The target was an ATPase from an Actinomycetota bacterium, possibly a single domain of it.

Target sequence: MRLRVPDVTEILARQVAAAVEEMRGMQLYKPPGVAETIDWATALGKLGTAQLDERTILATLGTVLKYREDLDKVRLHAGEVLLKKALERAAGRA

Starting minibinder sequence: SPREFAIAFYGLSEEDWDEFEKAVSRYQAYRRRPDEDGEDLSEEEEEDLIRIVLIILDVWFLINAARAAAAAAAANQ

In silico complex, binder last:
Amino acid sequence: MRLRVPDVTEILARQVAAAVEEMRGMQLYKPPGVAETIDWATALGKLGTAQLDERTILATLGTVLKYREDLDKVRLHAGEVLLKKALERAAGRA
Amino acid sequence: SPREFAIAFYGLSEEDWDEFEKAVSRYQAYRRRPDEDGEDLSEEEEEDLIRIVLIILDVWFLINAARAAAAAAAANQ
């Protein structure tokens, strides 16, 4: 019928979606689209990520953003802020 | 085949695998779209994105669980 969704994957999916939403609001040259978000989620799933943290986000941004200027912008301005907002939207501070 | 392996080893039902294949097909359709300036997603596309992400993460959760179980069994060898 439908895939069972474990609590941990639902939390991670919400955090990924929230982080992408924040990135799309940062006036990037090429913000992440659907395919890039799925690629990012796939990479995070392969790593066995239970929830996002700042180090994991910054380490994997290259799979999400195609242009160096966008990578630099996200890394410089929003690594900590992006993580904080994503966690607040998904659940609350871990 | 990947289908047979997933059903037998990871414990996915036939219906679960069909849903996964549909999610992969939709992902590939999104990947083939012209990459024009990161146009805003519709509400429908955002919902679809979240659904596809959940299905993919659920499959990887099952794969990682199966790998951990196999590693634990080997360690008890």

None of these binders was made or assayed, so every structure and every effect on binding is a prediction.

## Variant 1

Glu15→Leu/Leu41→Ile, in the binder's second helix and the following loop, was predicted to bind more weakly than the starting design. Neither sequence could be placed reliably on the target, so no contact explained the difference. The starting sequence remained the working design.

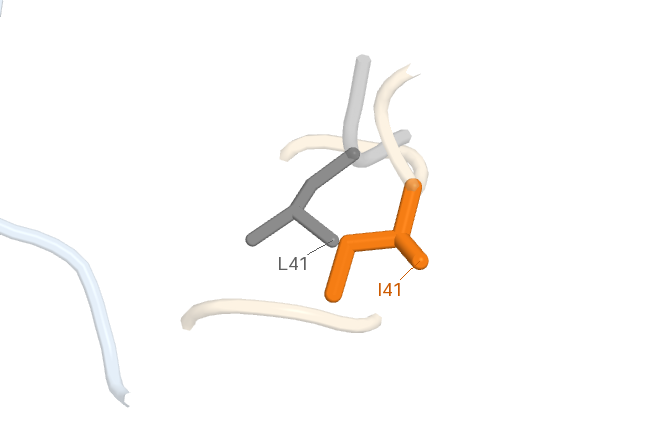
Leu41→Ile, with the old binder overlaid on the new pose and no target residue near enough to draw; close-ups show old side chains in gray, new in orange and target residues in blue. Dashes in these pictures mark polar contacts in a single prediction; the description keeps to bonds found in a majority of the models.

## Variant 2

Tyr30→Glu/Asp35→Pro, both in the second helix, came out behind in the prediction and was discarded. Proline can disrupt a helix, but with the binding mode still undefined, the cause was uncertain.

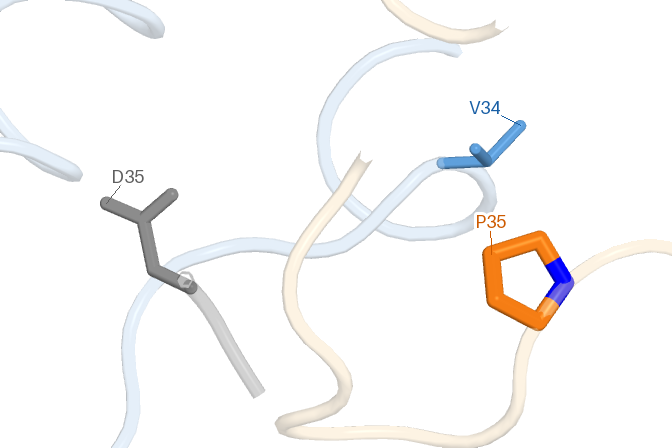
Asp35→Pro near target Val34, with the old binder overlaid on the new pose.

## Variant 3

With Leu54→Ala/Phe61→Gln, in the third helix, predicted binding was stronger, and the variant became the working design. A credible complex appeared, in which Ala54 lightly touched target Val5, Thr9 and Ala13, and Gln61 grazed target Thr9. Such faint contacts suggested that shedding hydrophobic bulk had let the helix settle against the target, although the two mutations could not be separated.

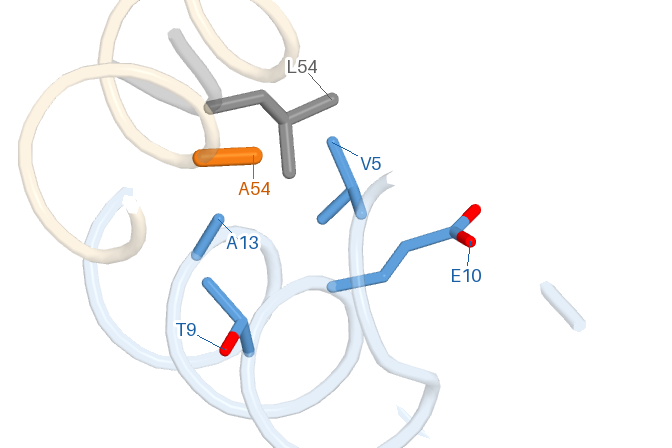
Leu54→Ala with target Val5, Thr9, Glu10 and Ala13.

## Variant 4

Val53→Leu/Trp60→Asn was predicted to be damaging and was not kept. In the third helix, Val53 had rested against target Ala13, Val16 and Ala41, and Trp60 had covered target Gly45 and Lys46. The variant had no dependable pose, leaving it unclear which mutation mattered.

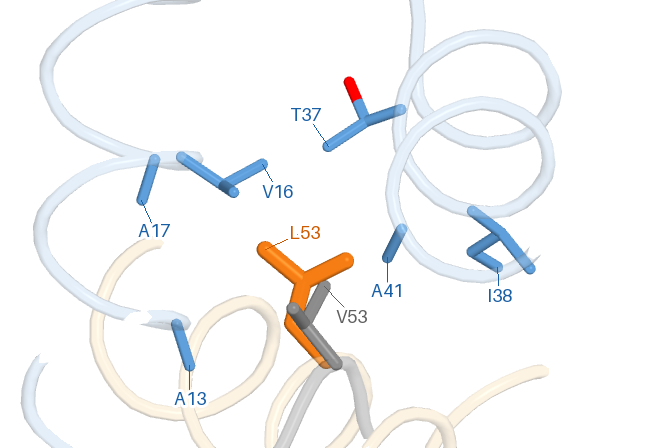
Val53→Leu with target Ala13, Val16, Ile38 and Ala41.

## Variant 5

Glu19→Arg/Asn64→Gln fell far behind in the prediction and was dropped. Glu19, in the second helix, had made no lasting target contact, whereas Asn64, in the third, had hydrogen-bonded to the backbone of target Gly45. The complex became uncertain, perhaps because the longer glutamine misplaced its amide or because the charge reversal was unfavorable.

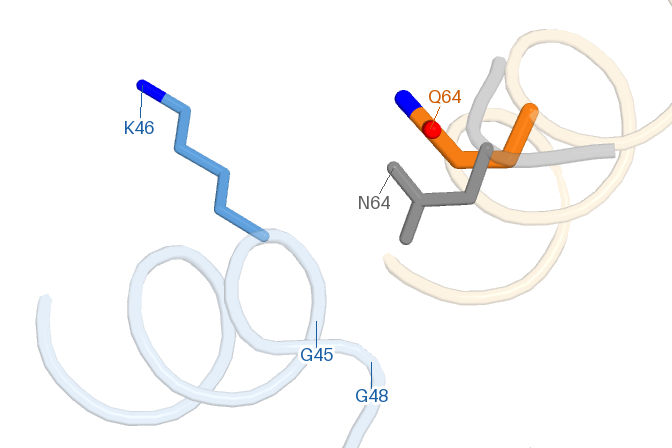
Asn64→Gln with target Gly45, Lys46 and Gly48.

## Variant 6

Arg31→Gly/Arg51→Pro/Ala54→Gly was predicted to bind much more weakly and was rejected. Arg31 had lain against target Ala35, Arg51 had brushed target Arg2, and Ala54 had skimmed target Val5, Thr9 and Ala13. No reliable pose survived. All three positions were helical, so glycine and proline plausibly undermined the binder's fold.

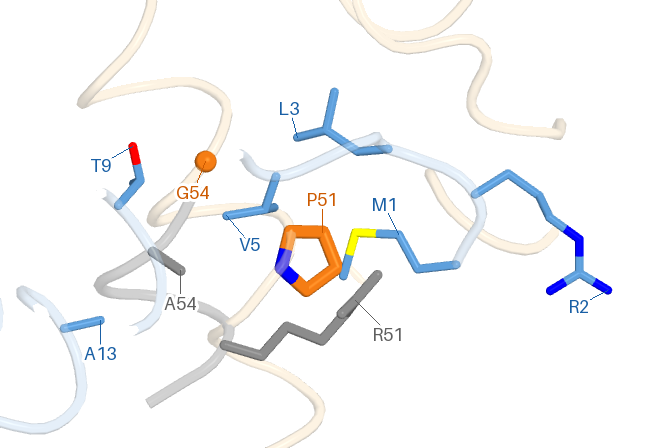
Ala54→Gly/Arg51→Pro, overlaid on the earlier pose, with target Arg2, Val5, Thr9 and Ala13.

## Variant 7

Predicted binding was also far weaker with Leu41→His/Ile50→Val/Arg51→Asp, which was set aside. The loop residue Leu41 had contacted target Val34, and Ile50, in the third helix, had fitted against target Ala13, Arg14 and Ala17. Thinning these hydrophobic contacts may have cost the variant its defined pose, as may reversing the charge of Arg51.

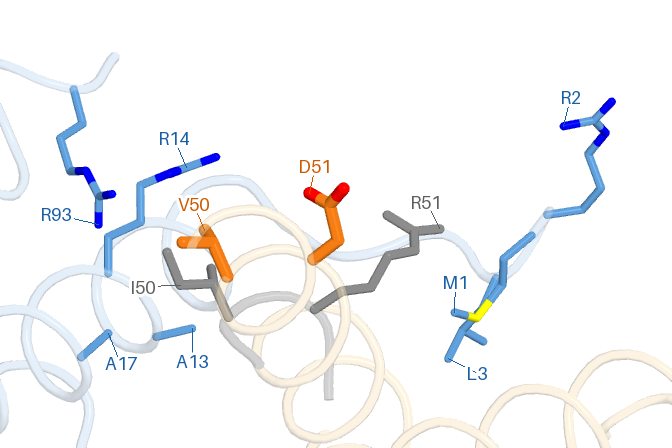
Ile50→Val/Arg51→Asp, overlaid on the earlier pose, with target Arg2, Ala13, Arg14 and Ala17.

## Variant 8

Asp40→His/Arg51→Ala/Asn64→Gly came out behind in the prediction and was not retained. Asp40, in a loop, and Arg51 had only grazed target Arg24 and Arg2, respectively. Glycine could not reproduce the side-chain hydrogen bond from Asn64 to target Gly45, one possible reason why the binder's placement became doubtful.

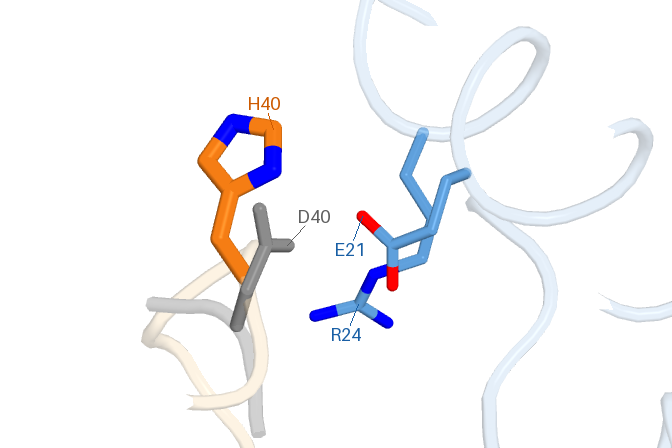
Asp40→His with target Glu21 and Arg24.

## Variant 9

Leu57→Ile/Trp60→Asn was predicted to be tolerated, with binding about unchanged, and the working design stayed as it was. Ile57 kept the leucine's contacts with target Thr9 and Leu12 but exchanged Ala13 and Leu44 for Ala41. Asn60 still lay against target Gly45 and Lys46, suggesting that this surface did not require a large ring. New contacts with target Val5 and the Lys46 backbone apparently offset losses at target Val34 and Ala35.

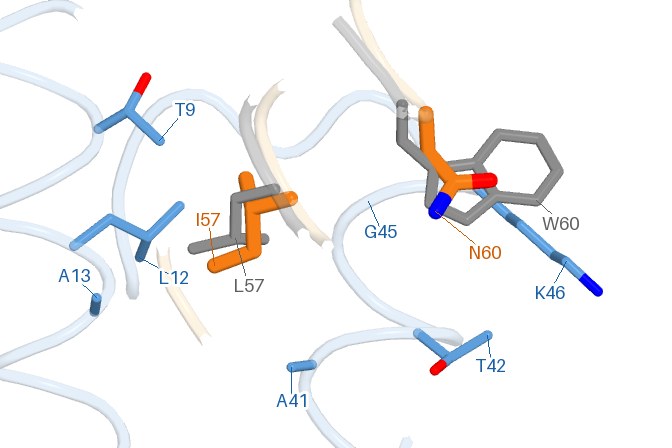
Leu57→Ile/Trp60→Asn with target Thr9, Leu12, Ala41, Gly45 and Lys46.

## Variant 10

Asp58→Phe/Asn64→His, in the third helix, was predicted to bind much more tightly and became the working design. Asp58 had only skirted target Arg4, Pro6 and Thr9, whereas Phe58 nestled against Leu3, Val5 and Pro6, a nonpolar stretch of the target's N-terminal loop well suited to an aromatic ring. His64 preserved the hydrogen bond to the backbone of target Gly45, added bonds to the backbone of Lys46 and Gly48, and lay against both residues. Its ring probably suited the exposed backbone where this target helix ended. Either mutation, or both, could have driven the gain.

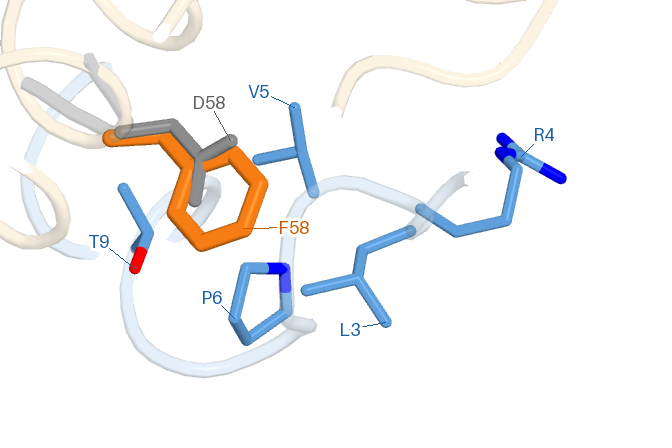
Asp58→Phe with target Leu3, Arg4, Val5, Pro6 and Thr9.

## Variant 11

Phe58→Arg/Trp60→Asn was predicted to be severely damaging and was discarded. The complex lost its definition, including the contacts of Phe58 with target Leu3, Val5 and Pro6. Since Asn60 had been tolerated in variant 9, the likelier cause was arginine, a charged side chain at a nonpolar patch flanked by target Arg2 and Arg4.

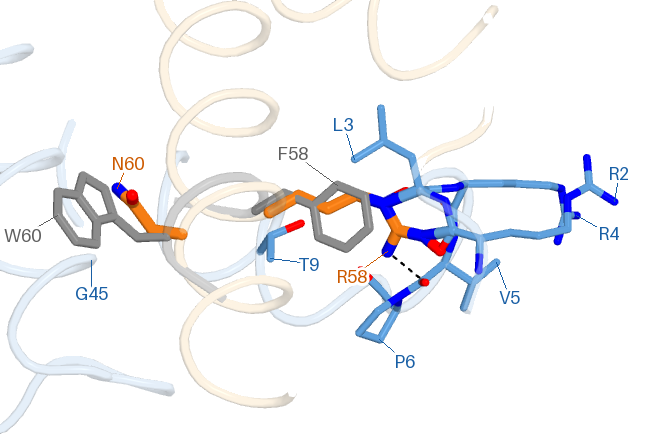
Phe58→Arg/Trp60→Asn with target Leu3, Arg4, Val5, Pro6 and Gly45.

## Variant 12

With Tyr10→Val/Ser13→Pro, predicted binding was weaker, so neither mutation was kept. Tyr10, in the first helix, had brushed target Arg2. Ser13, in the next loop, had leaned on target Arg4 and formed a backbone-to-backbone hydrogen bond with target Leu3. These contacts vanished, as did that between Phe58 and target Leu3. Proline, which restricts the backbone and lacks an amide hydrogen, may have loosened the hold on the target's N-terminus.

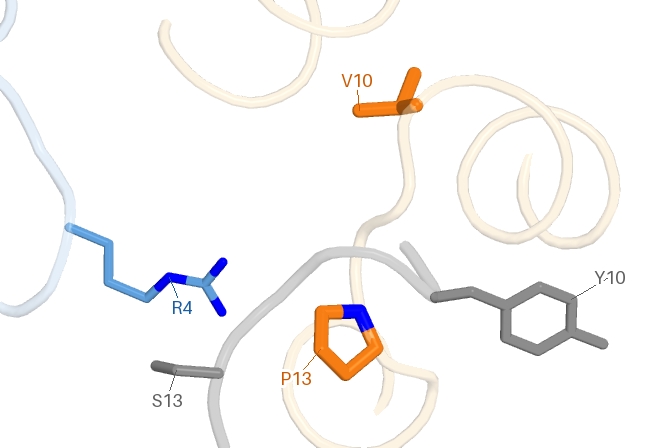
Ser13→Pro/Tyr10→Val near target Arg4, with the old binder overlaid on the new pose.

## Variant 13

Arg51→Lys/Phe58→Tyr/Trp60→Gln was predicted to bind more weakly and was dropped. Arg51 had by now formed a salt bridge with target Glu10, which lysine failed to maintain despite its matching charge. Tyr58 retained target Val5 and Pro6 but lost Leu3, while Gln60 retained target Gly45 but lost Lys46. Leu57 also parted from target Leu44. Several modest losses may have added up.

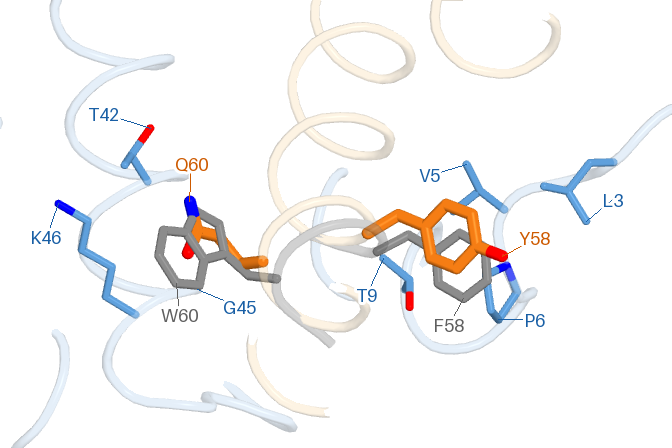
Phe58→Tyr/Trp60→Gln with target Leu3, Val5, Pro6, Gly45 and Lys46.

## Variant 14

Phe9→Asn/Leu57→Ile came out behind in the prediction and was rejected. Position 9, in the first helix, made no persistent target contact with either residue, so any effect was presumably on the binder's fold. Ile57 kept target Leu12 and gained Thr9 but gave up Ala13 and Leu44, and the backbone of binder Gly38 and Glu39 lost its hydrogen bonds to target Arg24. Because a similar shift at position 57 had been tolerated in variant 9, isoleucine could not clearly be blamed.

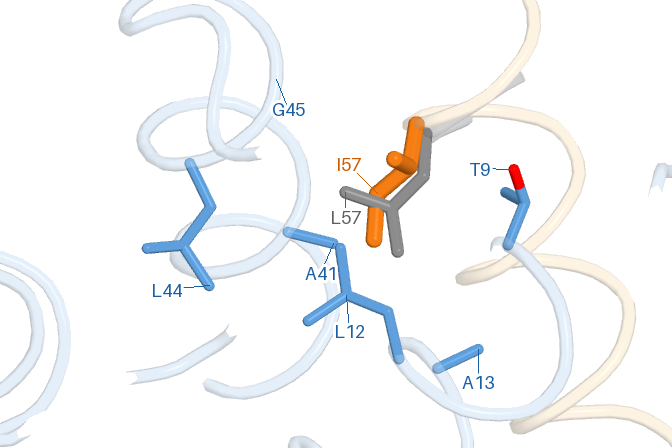
Leu57→Ile with target Thr9, Leu12, Ala13 and Leu44.

## Variant 15

Pro34→Val/Glu46→Tyr/Trp60→Asn came out ahead in the prediction and became the working design. In the second helix, binder Val34 reached target Val34, a contact the proline had not sustained. In the third, Glu46 had sat close to the like-charged target Glu21; tyrosine removed that presumed repulsion and lay against the glutamate instead. Asn60 added target Thr42 to Gly45 and Lys46. Binder Glu19 also engaged target Arg2 and Leu3, although the bonds to target Arg24 and the contact of binder Tyr30 with target Val34 disappeared. No mutation could be credited individually.

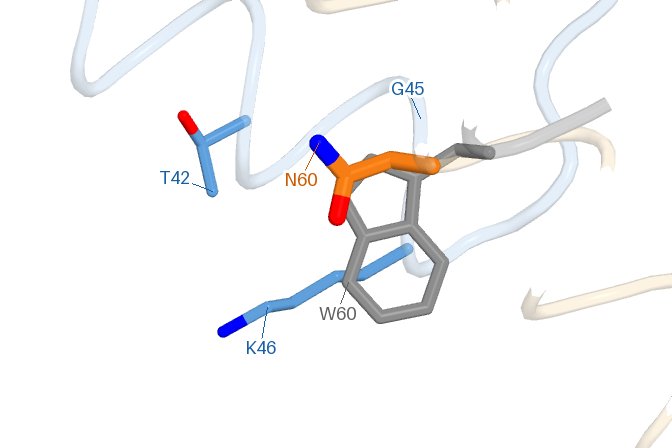
Trp60→Asn with target Thr42, Gly45 and Lys46.

## Variant 16

Predicted binding was far weaker with Glu19→Asp/Ile50→Pro, and the variant was discarded. Asp19 kept the glutamate's contacts and added target Met1 and the Arg2 backbone. Pro50, however, lost target Ala13 while retaining Arg14 and Ala17. Its neighbors suffered too: Glu47 lost a salt bridge with target Arg14, Leu49 left target Val34, and Val53 left target Val16. Proline had probably distorted the third helix, outweighing the contacts gained elsewhere.

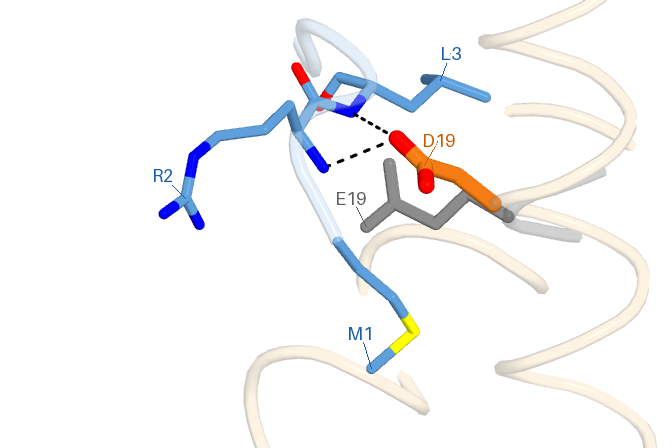
Glu19→Asp with target Met1, Arg2 and Leu3, the old binder overlaid on the new pose.

## Variant 17

Leu49→Ile/Phe58→Trp, in the third helix, was predicted to be strongly damaging and was not kept. Ile49 lost the leucine's contact with target Val34, and binder Val34 and Asp35 also withdrew from that region. Trp58 hydrogen-bonded to the backbone of target Arg4 and stayed against Val5 and Pro6 but, like tyrosine, missed Leu3. Both sites seemed sensitive to shape as well as hydrophobicity.

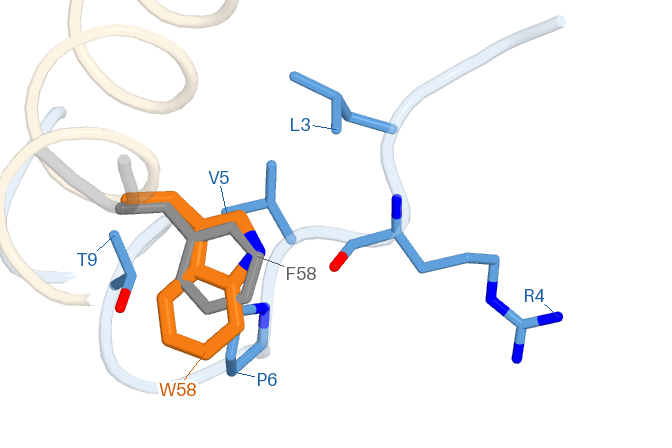
Phe58→Trp with target Leu3, Arg4, Val5 and Pro6.

## Variant 18

Glu19→Arg/Arg51→His/Leu57→Ala fell well behind in the prediction, by a large margin, and was rejected. The variant had no trustworthy pose. Glu19 and Arg51 had both contacted target Arg2 and hydrogen-bonded to the target Leu3 backbone, with Arg51 also pairing with target Glu10. Leu57 had filled the space among target Thr9, Leu12, Ala13, Ala41 and Leu44. Alanine probably left a cavity there, while Arg19 risked repulsion from target Arg2.

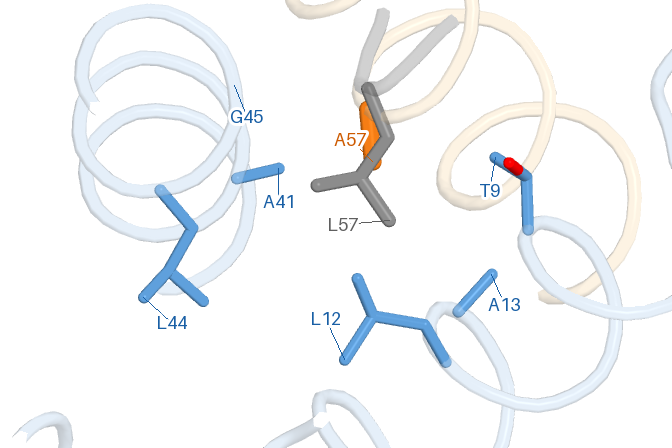
Leu57→Ala, overlaid on the earlier pose, with target Thr9, Leu12, Ala13, Ala41 and Leu44.

## Variant 19

Tyr27→Ala/Val53→Leu was predicted to bind more tightly and was adopted. In the second helix, Ala27 kept the tyrosine's contact with target Ile38 but relinquished target Val34. Leu53 exchanged target Ala13 and Val16 for Thr37, Ile38 and Ala41. Leucine had accompanied weaker predicted binding in variant 4, so its value appeared to depend on context; removing the tyrosine may have made room for it beside target Ile38.

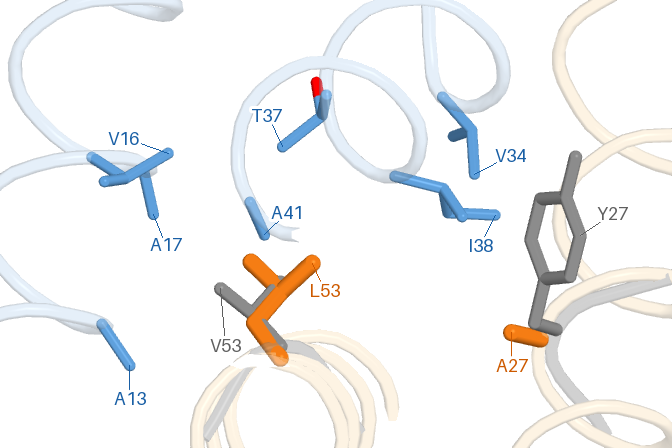
Val53→Leu/Tyr27→Ala with target Ala13, Val16, Val34, Thr37, Ile38 and Ala41.

## What the predictions favored

Variant 19 was the best design overall, with a confidently modelled interface and far stronger predicted binding than the start. It carried Tyr27→Ala/Pro34→Val/Glu46→Tyr/Val53→Leu/Leu54→Ala/Asp58→Phe/Trp60→Asn/Phe61→Gln/Asn64→His.

Final sequence: SPREFAIAFYGLSEEDWDEFEKAVSRAQAYRRRVDEDGEDLSEEEYEDLIRILAIILFVNQLIHAARAAAAAAAANQ

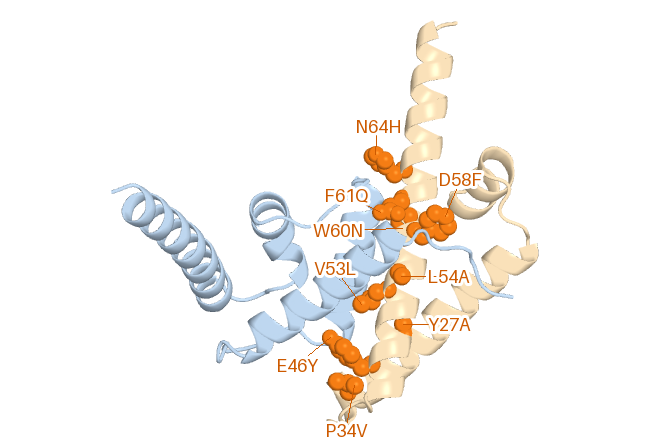
The final complex, with the target in pale blue, the binder in pale orange and side chains differing from the start as orange spheres.

The predictions favored an interface carried mainly by the binder's third helix, with aliphatic side chains at its center: Ile50 against target Ala13, Arg14 and Ala17; Leu53 against target Thr37, Ile38 and Ala41; and Leu57 against target Leu12, Ala13, Ala41 and Leu44. Small residues at binder positions 27 and 54 accompanied this fit. Phenylalanine was preferred at position 58, over target Val5 and Pro6, while binder Leu49 and Val34 covered target Val34.

Polar residues were favored around this core. Glu47 and Arg51 paired with target Arg14 and Glu10, respectively, and an uncharged Tyr46 faced target Glu21. Glu19 bonded to the target Leu3 backbone, Gln61 to target Thr9 and the Thr49 backbone, and His64 to the target Lys46 backbone, while asparagine sufficed at position 60.

Because mutations always came in groups, these individual preferences remained inferences. On that basis, the predictions argued against introducing proline or glycine into the binder's helices, shrinking Ile50 or Leu57, replacing Arg51 or Phe58 even with close relatives, and placing like charges opposite target Arg2 or Glu21.